Designing a nanobody against GrpE

The target is the nucleotide exchange factor GrpE from Pseudomonadota: MAHPINAEVPKFVLNTLNHLYEIERKLALHGDPASIQRNVERIKETFADAQVFYEDPMGQPFNETRADLEASISGESTENLVVTEVIKPIIRIGDRNFSRVAQKGIVVVKTKTQGDAQ

The starting nanobody, numbered sequentially along its chain, is: EVQLLESGGGEVQPGGSLRLSCAASGFIFSSDPLSWYRQAPGKQREWVSTILGVFFTYYAESVKGRFTISRDNAKNTLYLQMSSLRAEDTAVYYCAKVEPVDDVPTLTFEPAYWGQGTLVTVKP

Here is the predicted structure of the unmutated complex.
């Protein structure tokens, strides 16, 4: 008796987590002398306690079996693809025992070259 | 082993309220998706409500606004608060441990374990 249901996560939750991801990325890129990352971690914990969280797929391998990503390929080759840019993170509901995708990550992927493997 | 035991059923007048309970054991209660189903005489068992974690709740259209699913992880107990009850709500109500087989925005849940059920009768 499988029963499809509309299990949408509220948009304000998704929007908030997308903005929080952007803040975390900017802190990592530009430095964090005021230790704002601590506040980001506290907010992430609050959402995780409600069983919703984001994951950063940067640098992960990509292939057609990845159901949690929507990818655009950059470059000429489609072999040995890795994530080189993240437009939106993966957002999941659940925890380590149960996790489902609430928002696919939106990424750019490119072939990993010898220089990139260094 | 997974065990589910429903209670709280009984007879109620139209417009009345009733709270069903489901005592659970044999699994990690706080993380598993849980559902209520019901089966009216002569009908197929139908989905009523699902809770994912503590926060995300989903309802069949026929009960939305009248029924509330919740859980108390300290007591390993799932609840269904029913209000504004109608004759068509008469059914055996089942607690179920379910597994989603697809992702959002549309999930398909497959019941893995059932309780024995509790009868709710709404008088005509």
């Amino acid at each position: 008796m499988a029963h499809p249901i509309n299990a949408e996560v509220p948009k304000f939750v998704l929007n908030t987590l997308n903005h929080l991801y952007e803040i975390e990325r900017k802190l990592a890129l530009h430095g964090d002398p005021a230790s704002i990352q601590r506040n980001v971690e506290r907010i992430k914990e609050t959402f995780a306690d409600a069983q919703v969280f984001y994951e950063d797929p940067m640098g992960q391998p990509f292939n057609e079996t990845r159901a949690d990503l929507e990818a655009s390929i950059s470059g000429e080759s489609t072999e040995n693809l890795v994530v080189t840019e993240v437009i939106k993170p993966i957002i999941r509901i659940g925890d380590r025992n149960f996790s489902r995708v609430a928002q696919k990550g939106i990424v750019v992927v490119k072939t990993k070259t010898q220089g990139d493997a260094q | 082993e997974v065990q589910l035991l429903e209670s709280g059923g009984g007879e109620v007048q139209p417009g009345g309220s009733l709270r069903l309970s489901c005592a659970a054991s044999g699994f990690i209660f706080s993380s598993d998706p849980l559902s209520w189903y019901r089966q009216a005489p002569g009908k197929q068992r139908e989905w009523v409500s699902t809770i994912l974690g503590v926060f995300f709740t989903y309802y069949a259209e026929s009960v939305k606004g009248r029924f509330t699913i919740s859980r108390d992880n300290a007591k390993n107990t799932l609840y269904l608060q029913m209000s504004s009850l109608r004759a068509e709500d008469t059914a055996v109500y089942y607690c179920a441990k379910v597994e989603p087989v697809d992702d959002v925005p549309t999930l398909t849940f497959e019941p893995a374990y059932w309780g024995q059920g509790t009868l709710v009768t709404v008088k005509p």

All structures and binding changes here are computed predictions, not measurements.

Problem: How does the P105N variant bind compared with the starting design, our first template?

Solution: It is predicted to bind more tightly and becomes the template. The starting nanobody has no reliable placement on GrpE, whereas this CDR3 variant does. Asn105 only grazes target Asn6, so its contacts hardly explain the gain. Removing proline may let the loop rearrange in this sequence context.

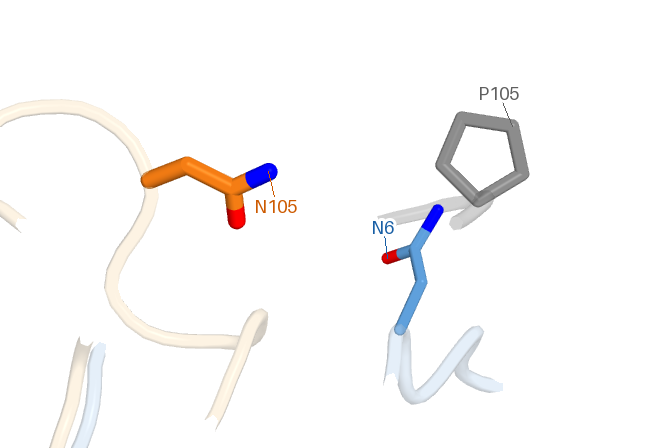
P105N near target Asn6, with the designs superimposed, the old side chain gray, the new one orange and target residues blue. Dashes in these pictures mark polar contacts in a single prediction; the text counts only contacts that most of the models share.

Problem: How would you characterise the binding outcome of S31R with T106I?

Solution: Impaired binding is predicted, and the template stays. In CDR1, Ser31 rests against target Gly94 and hydrogen-bonds to the backbone of target Phe98. In CDR3, Thr106 bonds to the backbone of target Val101. The variant cannot be placed reliably. Larger side chains without hydroxyls may suit these close contacts poorly, though either mutation could be responsible.

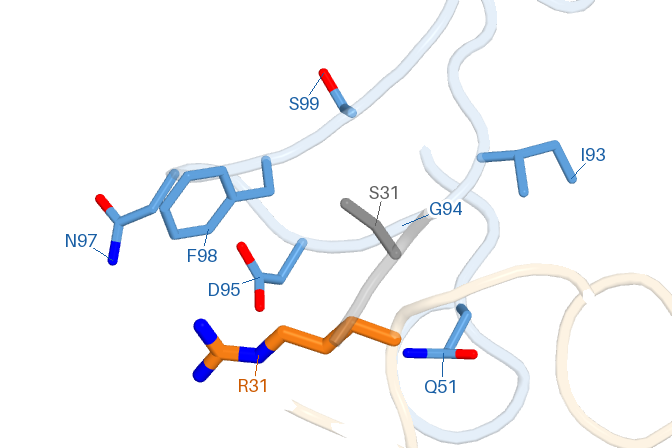
S31R beside target Gly94, Asp95, Asn97 and Phe98.

Problem: What's the verdict on V54S with Y58R?

Solution: Unfavourable, with far weaker predicted binding, so both CDR2 mutations are dropped. Val54 lies against target Gln51 and bonds to it through its own backbone. Tyr58 covers target Ala7 and Glu8 and hydrogen-bonds to the latter's backbone. Arginine might seem a natural partner for that glutamate, but no convincing complex emerges. Lost packing from the ring or the valine is a possible cause.

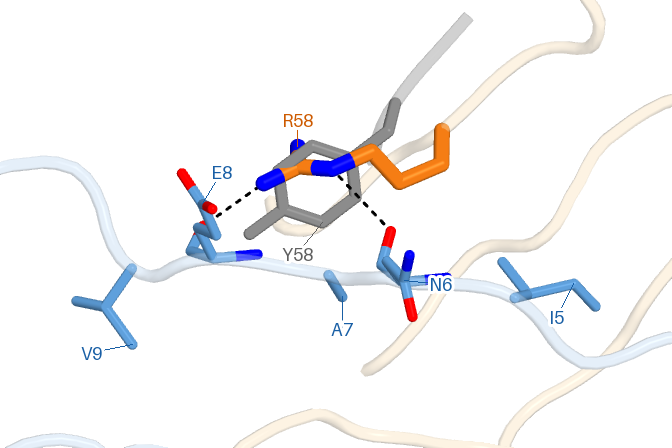
Y58R alongside the target stretch from Ile5 to Val9.

Problem: How do P100Q, D103F and F109W change binding?

Solution: They erode predicted binding and are not kept. In the template's CDR3, Pro100 leans on target Arg100 and Asp103 just brushes target Ala67. Phe109 pairs backbone to backbone with target Ile5 and packs against target Ala7. A bulkier tryptophan might disturb that pairing, but with three mutations and no dependable pose, the cause stays open.

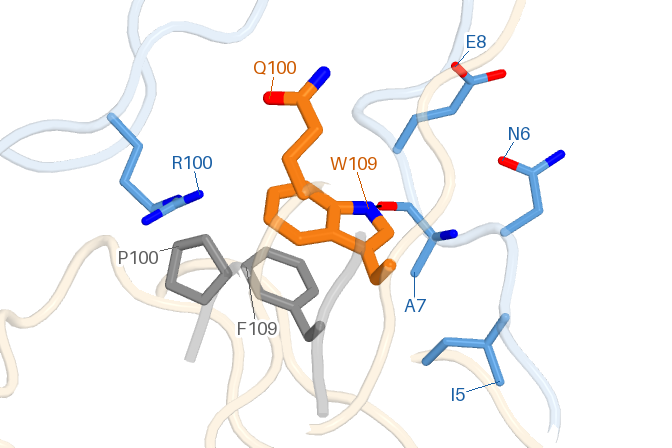
F109W and P100Q with target Ile5, Ala7 and Arg100.

Problem: How does the variant carrying D32E and F55L bind compared with the template?

Solution: It is modelled to bind more tightly and becomes the template. In CDR1, Asp32 scarcely reaches target Phe98, while Glu32, one methylene longer, forms a salt bridge with target Arg100. In CDR2, Leu55 keeps the packing that phenylalanine makes with target Ala50. Meanwhile, Ser30 loses its hydrogen bond to target Asp95, and Ser31 leaves target Gly94. The charge pair may outweigh these losses, although the leucine could also contribute.

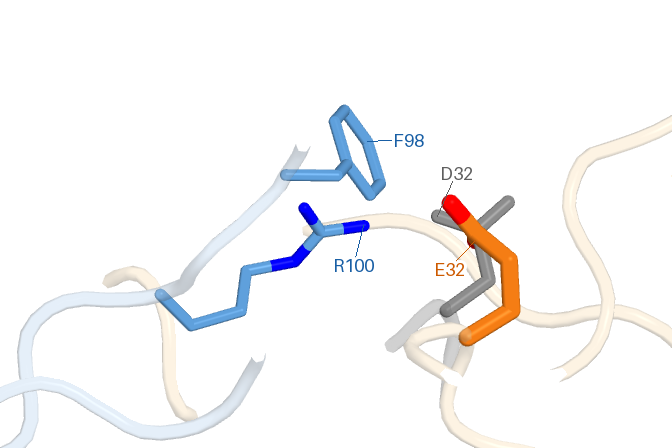
D32E with target Phe98 and Arg100.

Problem: How would you characterise the outcome of V104G?

Solution: Predicted binding is essentially unchanged, so the template keeps valine. Either residue at this CDR3 position only skims target Lys104, which suggests that the side chain contributes little in this pose.

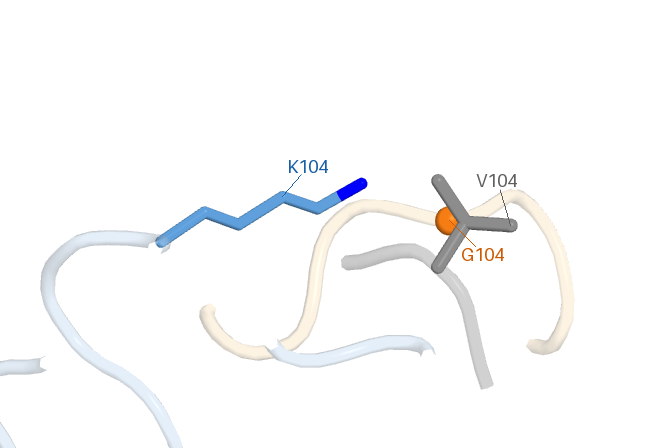
V104G near target Lys104.

Problem: What's the verdict on E32Y, L52Y and F56L together?

Solution: Strongly unfavourable, with far weaker computed binding, and the template stands. E32Y removes the charge that pairs with target Arg100. In CDR2, Leu52 touches target Ile93, and Phe56 sits in a hydrophobic patch formed by target Val9, Pro10, Val13, Val52 and Ile93. Leucine may underfill that patch, and Tyr52 may crowd its edge, but the variant yields no trustworthy pose in which to check either idea.

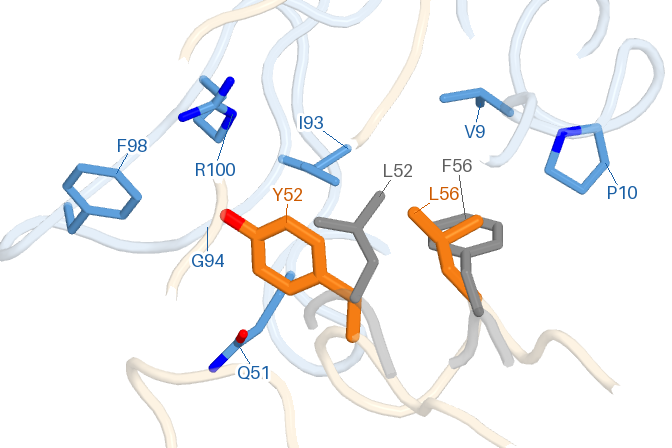
F56L and L52Y among target Val9, Pro10, Gln51 and Ile93.

Problem: Briefly, what do S31H, Y58F and V104D do to binding?

Solution: They weaken it in the prediction and are discarded. In the template, Ser31 packs against target Phe98, and Val104 is in marginal contact with target Lys104. Y58F preserves the ring that lies over target Ala7 and Glu8 but removes the hydroxyl, the likely donor to the Glu8 backbone. That loss may matter, though the variant's placement is uncertain and the other mutations could share the blame.

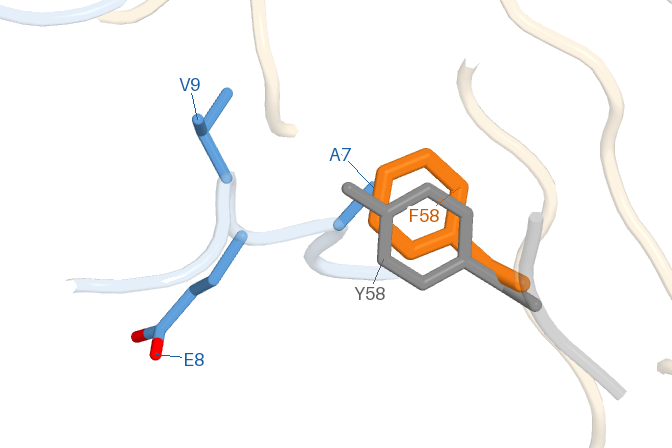
Y58F beside target Ala7, Glu8 and Val9.

Problem: How does the variant with E32D, P100V and N105T compare with the template?

Solution: It is predicted to bind far more weakly and is set aside. Glu32 and Pro100 both engage target Arg100, by a salt bridge and by packing respectively, while Asn105 has no persistent partner. The shorter aspartate probably cannot reach the arginine as well. Without a well-defined complex, however, that effect cannot be separated from the CDR3 changes.

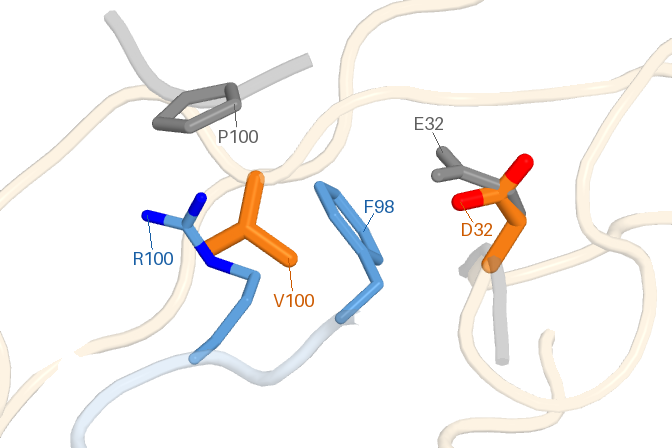
P100V and E32D with target Phe98 and Arg100.

Problem: What binding outcome would you expect from Y58I with F109D?

Solution: Severely impaired binding is predicted, and neither mutation is kept. Both aromatic residues hold the target's N-terminal stretch. Tyr58 meets target Ala7 and Glu8, while Phe109 bonds to the backbone of target Ile5 and packs against target Ala7 and Arg100. The variant finds no clear placement, plausibly because isoleucine lacks the ring and hydroxyl, and aspartate replaces a broad nonpolar surface with a small charged one.

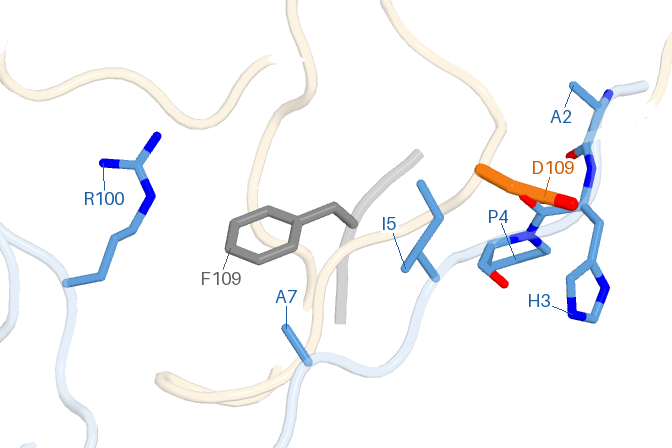
F109D in an overlay of the two designs, with target Pro4, Ile5, Ala7 and Arg100.

Problem: What's the verdict on E32Y with G53S?

Solution: Favourable: predicted binding improves, and this becomes the template. Tyr32 gives up the salt bridge to target Arg100 and packs against target Phe98. In CDR2, Gly53 only brushes target Gln51 and Ile93, whereas Ser53 hydrogen-bonds to the backbone of target Ala50.

The surroundings shift too. Pro33 and Pro100 gather around target Phe98, and Leu52 reaches target Ala7, while Thr106, Leu107 and Phe109 lose contacts with target Val101, Ala102 and Ala7 respectively. Neither mutation can take sole credit, but the salt bridge appears replaceable, and the earlier setback involving E32Y may owe more to L52Y or F56L.

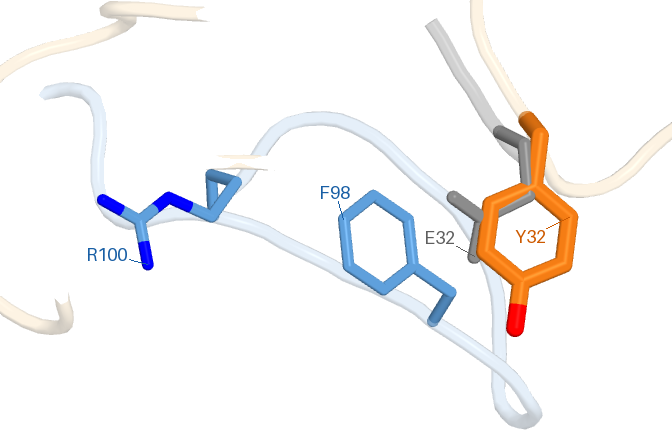
E32Y with target Phe98 and Arg100.

Problem: How do P100V, V104G and N105P change binding?

Solution: They boost predicted binding, and all three enter the template. Val100 retains the packing against target Phe98 and Arg100 and adds a backbone hydrogen bond to that arginine, perhaps using the amide hydrogen that proline lacks. Position 104 trades a backbone bond to target Arg100 for backbone pairing with target Val101. Asn105 rests on target Val101 and Lys104, whereas the restored Pro105 pairs with the backbone of target Val9.

Elsewhere, Ser31, Leu52 and Ser53 gain packing against target Asn97, Gln51 and Ala50 respectively. Tyr32 and Pro33 leave target Phe98, and Leu52 leaves target Ala7. On earlier templates V104G is neutral, P100V belongs to a losing variant and Pro105 is worth replacing, so the benefit here probably depends on how the whole loop settles.

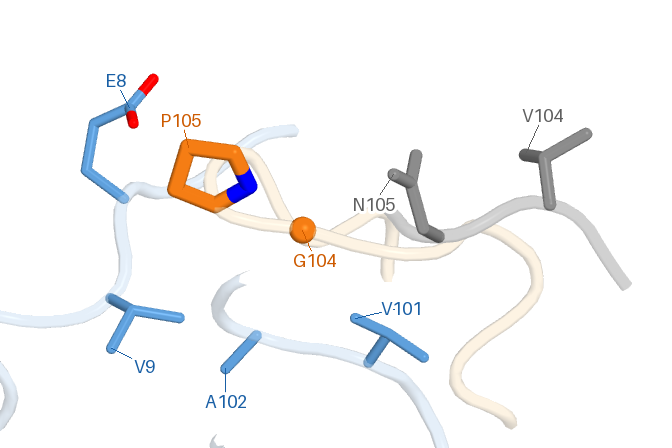
N105P and V104G in superimposed designs, with target Glu8, Val9, Val101 and Ala102.

Problem: How does the V101T variant bind compared with the template?

Solution: It is expected to bind about as the template does, and valine stays. The two side chains are similar in shape, and at this CDR3 position each makes only glancing contact with target Arg100. The added hydroxyl apparently finds no useful partner.

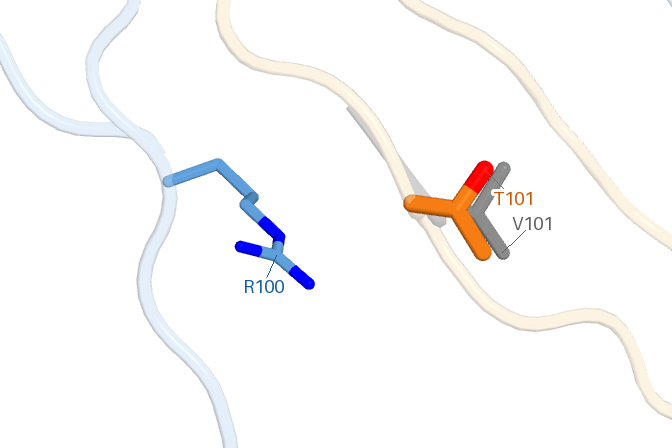
V101T near target Arg100.

Problem: How would you characterise the outcome of S53N, D103S and L107F?

Solution: Predicted binding is greatly impaired, so the template is retained. Asn53 keeps the bond to the backbone of target Ala50. Ser103 still touches target Val101 but loses aspartate's hydrogen bond to its backbone. Phe107 preserves leucine's backbone pairing with target Ala7 and its packing against target Val9 and Ile93, and also reaches target Val101 and Ala102.

Leu52 and Phe56 gain packing against target Ile93 and Val9 respectively, but Ser30 loses its bond to target Gln51, and Ser31 lets go of target Asn97. The extra nonpolar contact seems not to repay the lost hydrogen bonds.

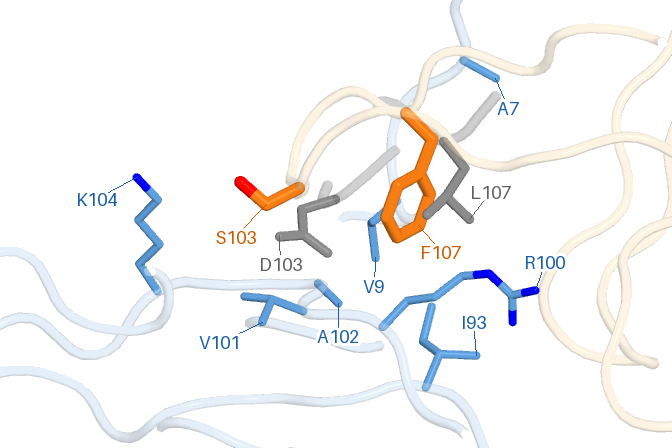
L107F and D103S with target Ala7, Val9, Ile93, Val101 and Ala102.

Problem: What's the verdict on D102E with D103K?

Solution: Unfavourable, with much weaker predicted binding, and neither is adopted. Binder position 102 hardly reaches target Arg100 with either acid. Lys103 makes no lasting contact, giving up both the packing and the hydrogen bond between Asp103 and target Val101. Thr106 also loses its hold on target Glu8, and Ser31 its packing against target Asn97, although Phe56 gains target Val9. D103K is the likelier cause, since lysine's side chain cannot accept a hydrogen bond from a backbone amide.

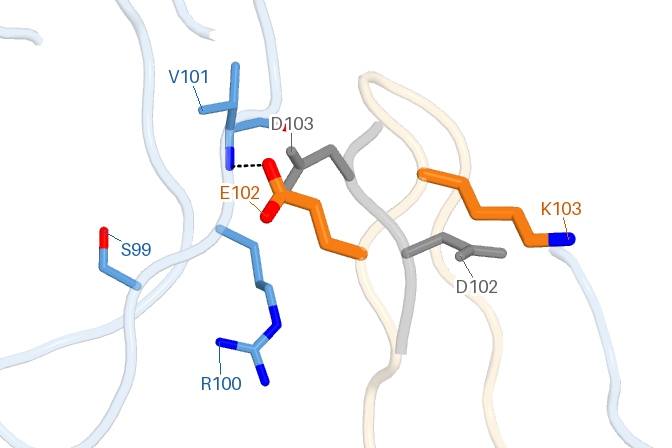
D103K and D102E with target Ser99, Arg100 and Val101.

The best design overall carries D32Y, G53S, F55L, P100V and V104G relative to the start, with position 105 back at proline. It is predicted to bind far better than the starting nanobody, though its interface is modelled with only moderate confidence.

Its sequence is: EVQLLESGGGEVQPGGSLRLSCAASGFIFSSYPLSWYRQAPGKQREWVSTILSVLFTYYAESVKGRFTISRDNAKNTLYLQMSSLRAEDTAVYYCAKVEVVDDGPTLTFEPAYWGQGTLVTVKP

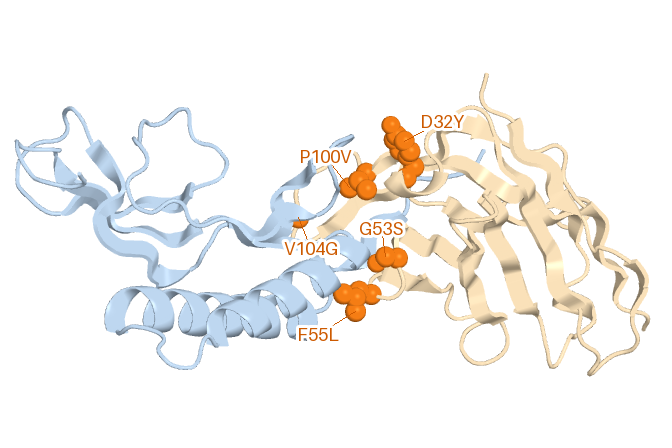
The whole final complex, with GrpE pale blue, the nanobody pale orange and side chains that differ from the start as orange spheres.

The predictions favour a binder that follows the target's exposed backbone. In CDR3, Pro105, Leu107 and Phe109 pair with target Val9, Ala7 and Ile5, while Val100, Asp103 and Gly104 hold target Arg100 and Val101. Valine at 100, glycine at 104 and proline at 105 are favoured as a set, along with a short hydrogen-bond acceptor at 103.

Around this loop, they favour hydrophobic side chains in CDR2: Leu55 against target Phe12, Val13, Phe47 and Ala50, and Phe56 against target Pro10, Val52 and Ile93. Tyr58 offers a ring and a hydroxyl to target Ala7 and Glu8. Small polar residues suit the close contacts of Ser31 with target Asp95 and Asn97, and of Ser53 with target Ala50.

The predictions discourage stripping the rings from binder positions 56, 58 and 109, enlarging Ser31, placing lysine at 103 or adding bulk at the cost of hydrogen bonds. Each of these cautions comes from combined mutations, so it is less certain for any one position alone.